The surface that this nanobody covers on its target, a DUF4258 domain-containing protein from Corynebacterium, runs from a helix across neighbouring strands to a loop of acidic and aromatic residues. All structures here are computed, and each verdict rests on a prediction about the interface, not on a measured affinity.

Target sequence: MTSELVLTAHARRRMRQRGISQNEILQVLRDPETRFPGKSPGTTQYRKKLGNVICVVAVDDEYPWKIVTVFSVEEGF

Starting nanobody: DVQLVESGGGVVQPGGSLRLSCVASGYTISTNNEGWYRQAPGKEREKVAHINLFGRTTYADSAKGRFTISRDESKNTVYLQMNSLRPEDTAAYYCRAIVPGLLSQYWGQGTLVTVSS

In silico complex, binder last:
Amino acid sequence: MTSELVLTAHARRRMRQRGISQNEILQVLRDPETRFPGKSPGTTQYRKKLGNVICVVAVDDEYPWKIVTVFSVEEGF
Amino acid sequence: DVQLVESGGGVVQPGGSLRLSCVASGYTISTNNEGWYRQAPGKEREKVAHINLFGRTTYADSAKGRFTISRDESKNTVYLQMNSLRPEDTAAYYCRAIVPGLLSQYWGQGTLVTVSS
Repeated sequence: MTSELVLTAHARRRMRQRGISQNEILQVLRDPETRFPGKSPGTTQYRKKLGNVICVVAVDDEYPWKIVTVFSVEEGF
Repeated sequence: DVQLVESGGGVVQPGGSLRLSCVASGYTISTNNEGWYRQAPGKEREKVAHINLFGRTTYADSAKGRFTISRDESKNTVYLQMNSLRPEDTAAYYCRAIVPGLLSQYWGQGTLVTVSS
């Protein structure tokens, strides 16, 4: 467990549902391939292909990193 | 090494203006979150302004309409333009960066702003 992340209850649920590990979240944040504004104001979505494309939504101005949600997509948007 | 160095503080009369600068090294500001915070003696540090990696800005209520955060990517510098300054703006002002690739936050040393007659 790393002290760099705060995982909301929703994010933890999504991690279980999608089989996304905390290590994958850190890999995405450390070296994202794409970034764009999150749906909620003040959030950003980070993406990286780690098998599937892993998508991480985090709050812009908080540290430790507050993870709002995570999901995965097959290649593409 | 990531470093943030603030400058531009000083003593100014009420109603005056100052422009604070924060020069970053060890990362590129266009890909990160930067903000300005301040701490008056005996008070907790508070957010003043923030700019995200897409250029969207937010301000504390106390700064709205008077302060403007911006950045110049060619100089790797974040600015805080402070207008219509009041005695209650007297504080140490700090630059902060949240750097995703380094999984960390970083603070500058601070620059002192004193607003008085």

Numbering is sequential along each chain, with no antibody scheme applied. Every mutation is in the nanobody, and each variant is built on and compared with the running best.

## Variant 1: H50Q/I98L/V99I

Q: In CDR2, His50 packs against target Asp60 and Asp61. In CDR3, Ile98 meets target Asp61, Glu62 and Trp65, while Val99 grazes Trp65. What does H50Q/I98L/V99I do?

A: The combination is predicted to be neutral and is not kept. Gln50 touches only Asp61, Leu98 trades Glu62 for Tyr63, and Ile99 stays peripheral. Nanobody Leu103 loses its backbone hydrogen bond to target Tyr63. Small gains and losses may cancel.

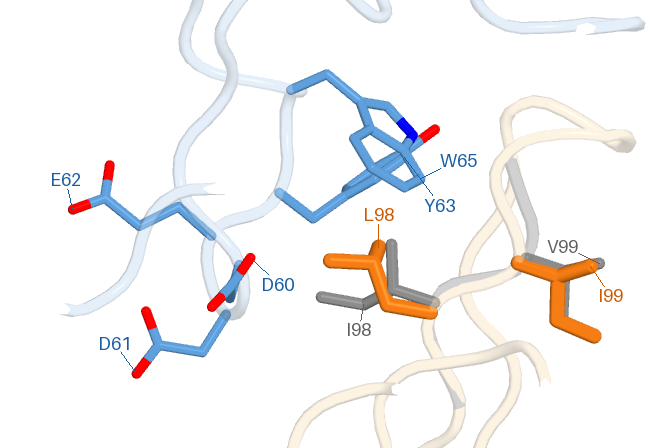
I98L and V99I beside target Asp61, Tyr63 and Trp65, with old side chains gray, new ones orange and target residues blue. The close-ups each come from a single predicted structure, whose polar contacts are dashed; only those that persist from model to model count as bonds in the text.

## Variant 2: N33Y

Q: Asn33 in CDR1 rests on target Asp60 and hydrogen-bonds to its backbone. How does N33Y fare?

A: Predicted affinity decreases, and the mutation is dropped. The complex cannot be modelled reliably, but tyrosine is plausibly too long to reproduce the small amide's hydrogen bond.

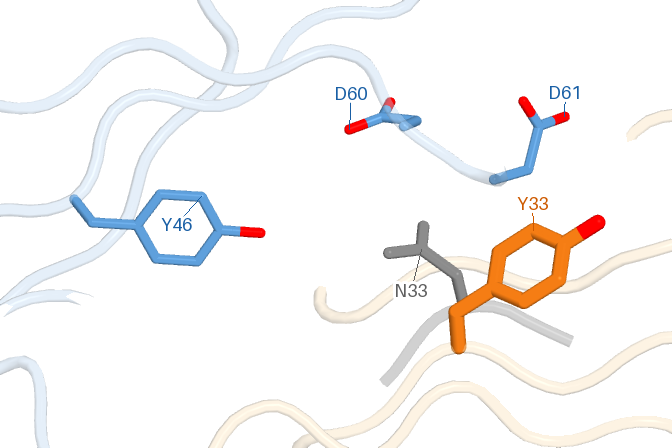
N33Y near target Tyr46, Asp60 and Asp61.

## Variant 3: G101A

Q: Gly101 in CDR3 brushes Leu29 and Arg30 of the target helix. What comes of adding a methyl group with G101A?

A: It is predicted to be beneficial and becomes the running best. Ala101 only skims Arg30, while nanobody Leu103 gains target Trp65 and loses Leu29. Alanine allows fewer backbone conformations than glycine, so it may help by steadying the loop.

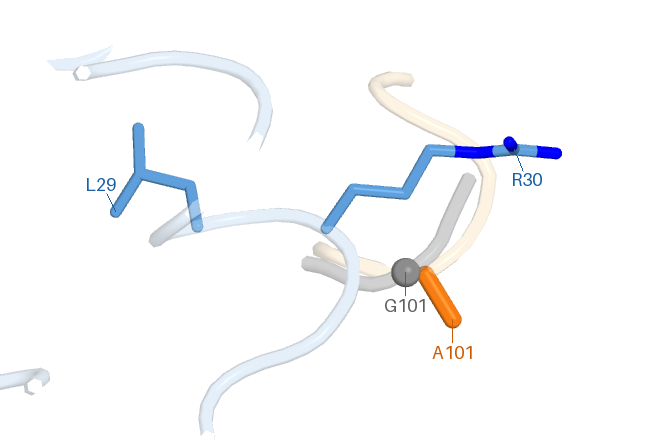
G101A beside target Leu29 and Arg30.

## Variant 4: I98V

Q: Ile98 lies against target Asp61, Glu62 and Trp65. What happens when I98V removes one carbon?

A: The mutation is expected to reduce affinity and is set aside. With no dependable model of the complex, the reason is tentative: valine may be too short to fill the space beside the target loop.

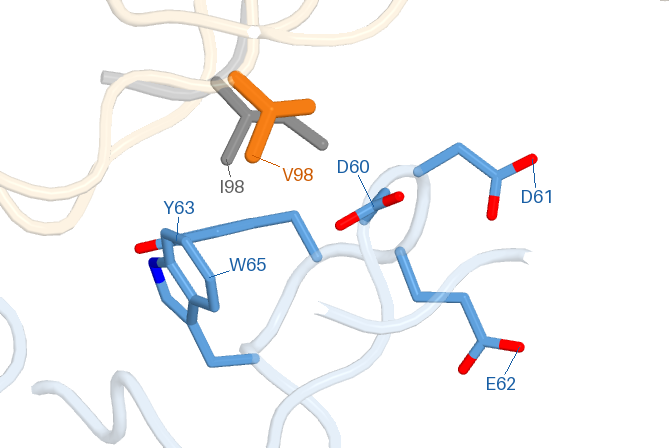
I98V with the target loop from Asp60 to Trp65.

## Variant 5: F54I

Q: Phe54 in CDR2 covers Arg35, Phe36, Pro37 and Thr44 on the target's strands. What is the effect of F54I?

A: It is predicted to diminish binding sharply and is discarded. The binding arrangement becomes uncertain. Isoleucine is also hydrophobic, so the likely problem is the loss of a broad, flat ring.

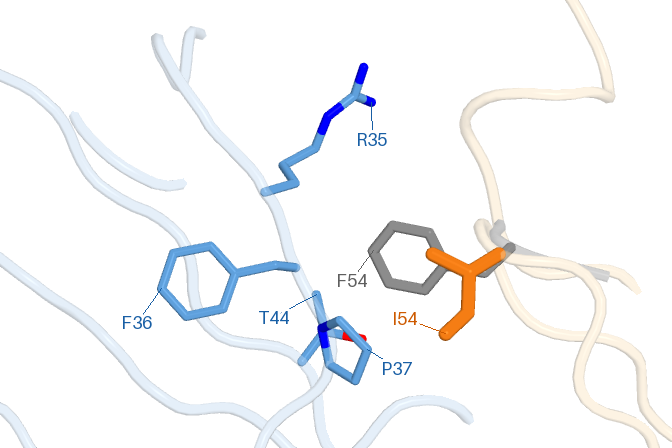
F54I against target Arg35, Phe36, Pro37 and Thr44.

## Variant 6: F54R/R56Q/Q105F

Q: Phe54 occupies that same patch, Arg56 in CDR2 grazes target Pro41 and Gly42, and Gln105 in CDR3 leans on target Tyr63. How does F54R/R56Q/Q105F compare?

A: Predicted affinity decreases steeply, so none of these is retained. No trustworthy arrangement emerges, and the blame cannot be divided. Arg54 is a suspect, since it removes the ring and could bring positive charge near target Arg35.

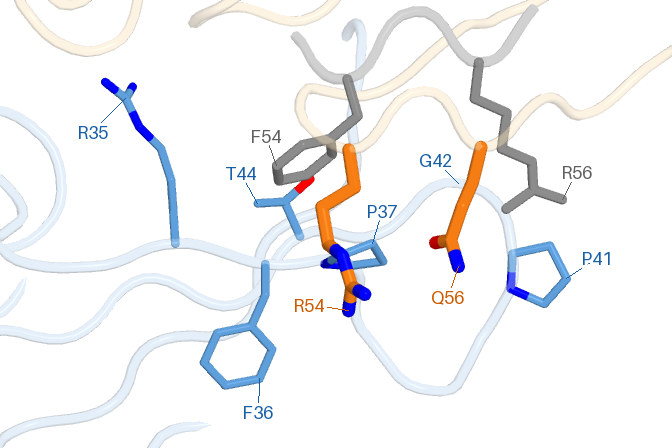
F54R and R56Q near target Arg35, Phe36, Pro37, Pro41 and Gly42.

## Variant 7: L103F

Q: Leu103 in CDR3 packs against target Arg30 and Trp65, and its backbone hydrogen-bonds to target Tyr63. What follows from L103F?

A: This mutation is predicted to be deleterious and is left behind. Its placement is unresolved, though a rigid ring may fit poorly between the helix and Trp65.

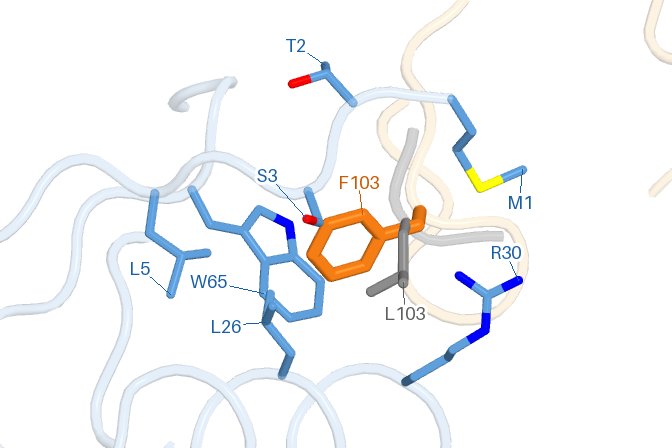
L103F near target Leu26, Arg30 and Trp65.

## Variant 8: P100R

Q: Pro100 in CDR3 sits on target Trp65. What does P100R change?

A: It is predicted to boost binding greatly, making it the running best. Arg100 keeps Trp65, reaches target Leu29, Pro32 and Tyr46, and hydrogen-bonds to the backbone of target Leu29 and Arg30. Arginine can lay its long chain along nonpolar surfaces while its tip donates hydrogen bonds to carbonyls. That apparently outweighs the like charge of nearby target Arg35 and nanobody Leu103's lost contact with Trp65.

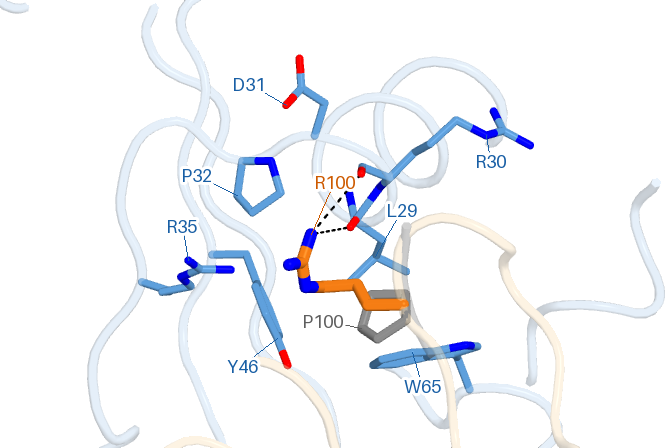
P100R among target Leu29, Arg30, Pro32, Arg35, Tyr46 and Trp65.

## Variant 9: I98L

Q: Ile98 now contacts target Asp61, Glu62, Tyr63 and Trp65. What does I98L do alone?

A: Predicted affinity is essentially unchanged, and Ile98 stays. Leu98 gives up Glu62, while nanobody Leu103 regains Trp65 but loses its backbone bond to Tyr63. The two isomers seem to fill the site about equally well.

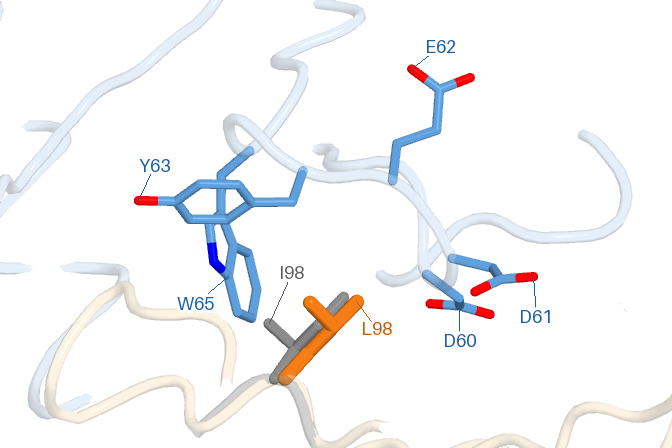
I98L beside target Asp61, Glu62, Tyr63 and Trp65.

## Variant 10: H50F

Q: His50 lies over target Asp60 and Asp61. How does the less polar ring of H50F perform?

A: It is expected to enhance affinity and joins the running best. Phe50 has the same partners, while nanobody Asn33 stops packing on Asp60 and Ile98 leaves Tyr63. These contacts do not explain the gain, although a slightly larger ring might fit more snugly.

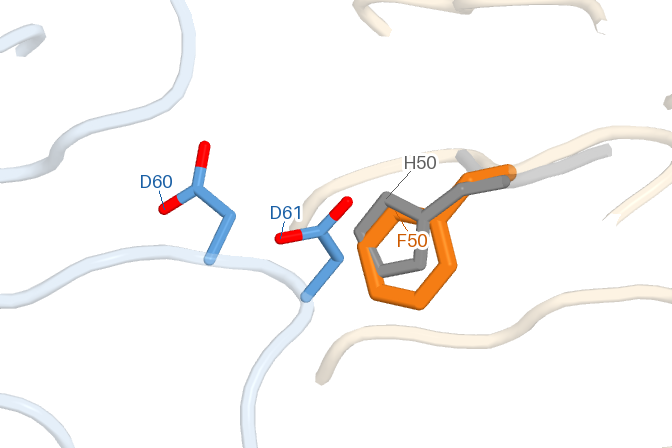
H50F over target Asp60 and Asp61.

## Variant 11: I98L with Phe50

Q: With Phe50 present, Ile98 touches target Asp61, Glu62 and Trp65. What does I98L do here?

A: It is again predicted to be neutral and is not adopted. Leu98 meets Asp61 and Tyr63, and nanobody Leu103 picks up Trp65. Nanobody Arg96 loses its hydrogen bond to the Asp61 backbone, and Leu103 its bond to Tyr63, suggesting that neither is essential.

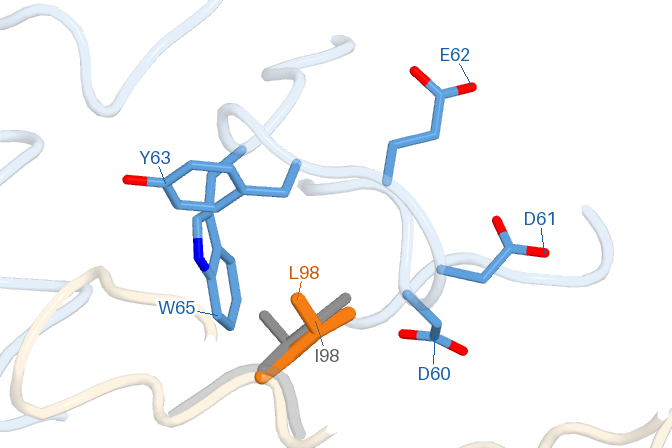
I98L next to target Asp61, Glu62, Tyr63 and Trp65.

## Variant 12: T31D/I98L/S104R

Q: Thr31 in CDR1 brushes target Arg35, Ile98 meets target Asp61, Glu62 and Trp65, and Ser104 in CDR3 skims target Tyr63 and Trp65. What results from T31D/I98L/S104R?

A: Predicted affinity increases, and all three mutations enter the running best. Asp31 forms a salt bridge with Arg35, Leu98 packs on Asp61, Tyr63 and Trp65, and Arg104 remains marginal. Nanobody Arg96 and Arg100 lose their hydrogen bonds to the backbone of target Asp61 and Arg30, respectively. Since I98L alone made little difference, the salt bridge is an attractive explanation, but no variant isolates it.

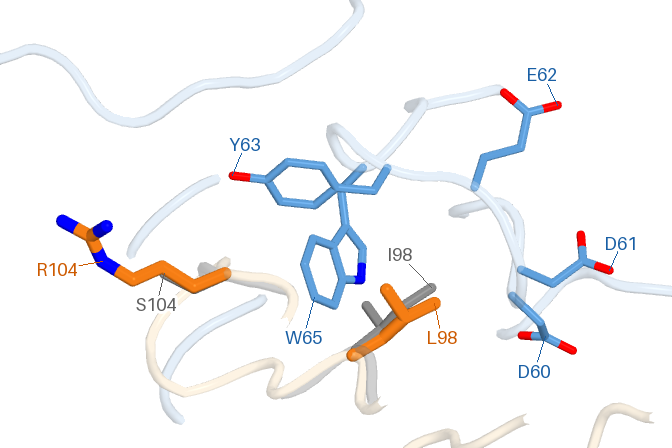
I98L and S104R near target Asp61, Glu62, Tyr63 and Trp65.

## Variant 13: L53G/V99I/A101E

Q: Leu53 in CDR2 packs against target Arg35 and Thr44, while Val99 and Ala101 lightly touch target Trp65 and Arg30, respectively. Where does L53G/V99I/A101E lead?

A: The set is predicted to be strongly deleterious and is rejected, even though Arg96 and Arg100 recover their bonds. Gly53 makes no lasting contact, and Ile99 and Glu101 stay at the fringe. Losing the leucine's packing is a likely cause, though the mutations are not separated.

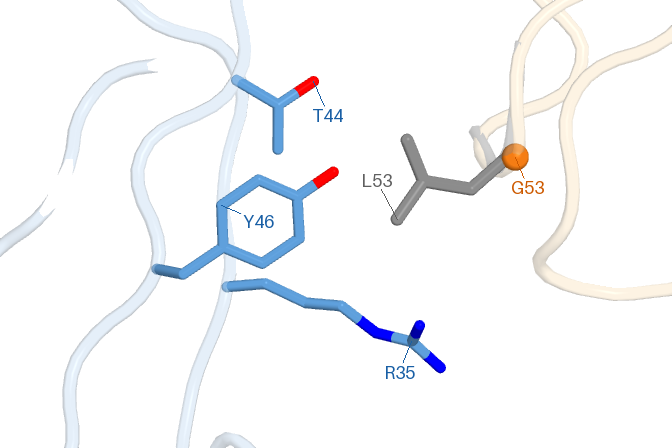
L53G near target Arg35, Thr44 and Tyr46.

## Variant 14: F54I with Asp31

Q: Phe54 still spans target Arg35, Phe36, Pro37 and Thr44. How does F54I fare in this background?

A: It is expected to reduce affinity, so Phe54 remains. Ile54 holds Phe36 and Pro37 but misses Arg35 and Thr44, supporting the idea that the ring's breadth matters. Nanobody Arg56 settles on Pro37, and the Arg96 and Arg100 bonds return, without making up the difference.

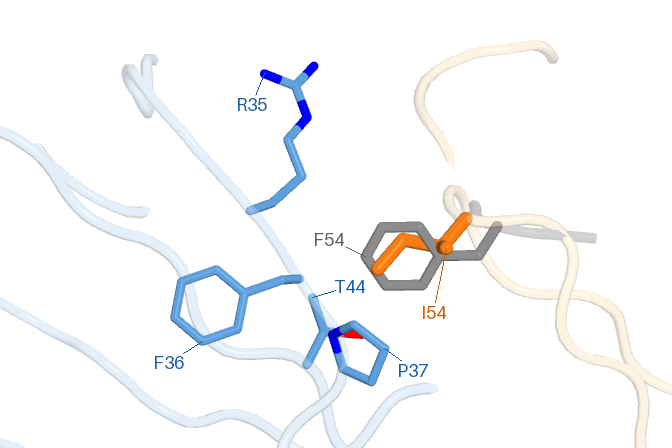
F54I beside target Arg35, Phe36, Pro37 and Thr44.

## Variant 15: L98E

Q: Leu98 nestles against target Asp61, Tyr63 and Trp65. What happens with L98E?

A: Predicted affinity decreases markedly, and leucine is retained. Glu98 hydrogen-bonds to the backbone of target Asp61 and Glu62, but abandons both aromatic residues and puts negative charge near Asp61. Nanobody Asn33 also loses its bond to target Asp60. Repulsion and lost packing probably outweigh the new bonds.

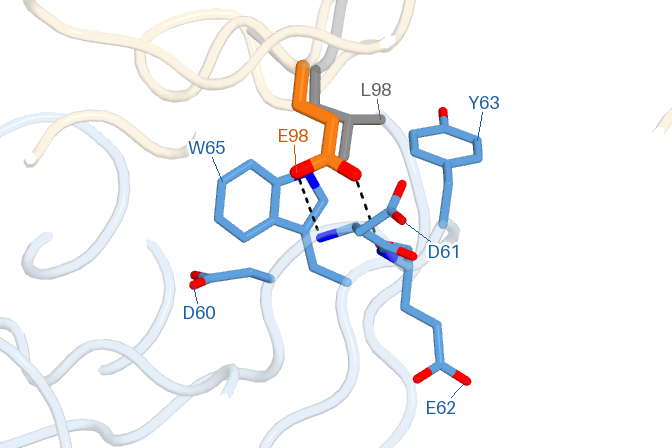
L98E among target Asp61, Glu62, Tyr63 and Trp65.

## Variant 16: R56S

Q: Arg56 has no persistent contact with the target in the running best. What does R56S do?

A: It is predicted to be neutral and is not carried forward. Ser56 also stays clear of the target, so this position seems to contribute little.

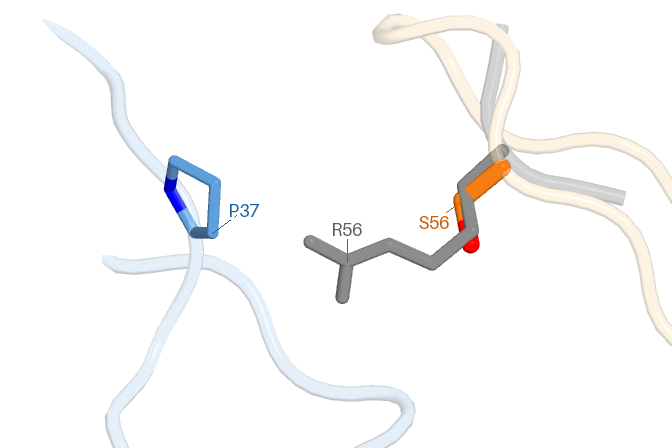
R56S near target Pro37.

## Variant 17: L98P

Q: Leu98 bridges target Asp61, Tyr63 and Trp65. What is the outcome of L98P?

A: It is predicted to diminish binding and is not kept. Pro98 touches only Trp65, although nanobody Leu103 gains target Leu26. Like valine, proline probably lacks the reach, and it may also distort CDR3.

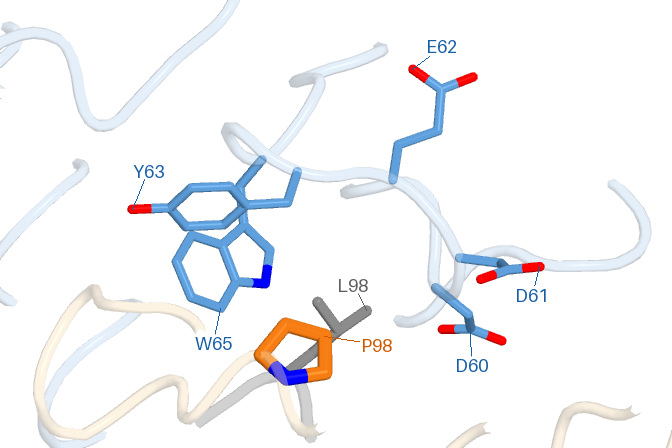
L98P beside target Asp61, Tyr63 and Trp65.

## What the predictions favor

The overall best is variant 12, which carries T31D/H50F/I98L/P100R/G101A/S104R. Its interface is modelled with confidence, and its predicted binding is far better than that of the starting nanobody.

Final nanobody: DVQLVESGGGVVQPGGSLRLSCVASGYTISDNNEGWYRQAPGKEREKVAFINLFGRTTYADSAKGRFTISRDESKNTVYLQMNSLRPEDTAAYYCRALVRALLRQYWGQGTLVTVSS

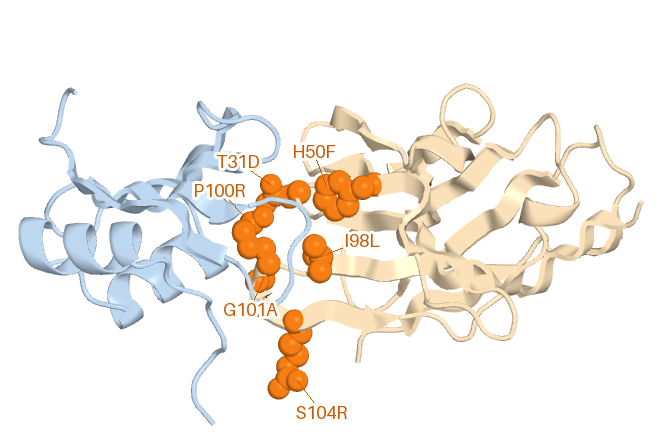
The final complex, with the target pale blue, the nanobody pale orange and side chains that differ from the start as orange spheres.

At the target helix, the predictions favor a long hydrogen-bond donor at nanobody position 100: arginine reaches the Leu29 backbone while packing on Pro32, Tyr46 and Trp65. Beside it, they prefer alanine to glycine at 101 and leucine to phenylalanine at 103.

On the strands, they favor an aromatic ring at 54 across target Arg35, Phe36, Pro37 and Thr44. Leucine at 53 and an aspartate at 31 facing Arg35 also appear useful, though neither was tested alone.

At the acidic loop, they favor phenylalanine at 50 and leucine or isoleucine at 98. Nanobody Asn33 and Asn52 hydrogen-bond to target Asp60, framework Lys47 forms a salt bridge with Asp61, and Gln105 rests on Tyr63. Of these four, only Asn33 was mutated alone.

The changes to avoid, by these predictions, are tyrosine at 33, loss of the ring at 54, a ring at 103, and a short or acidic side chain at 98, where even new hydrogen bonds do not compensate.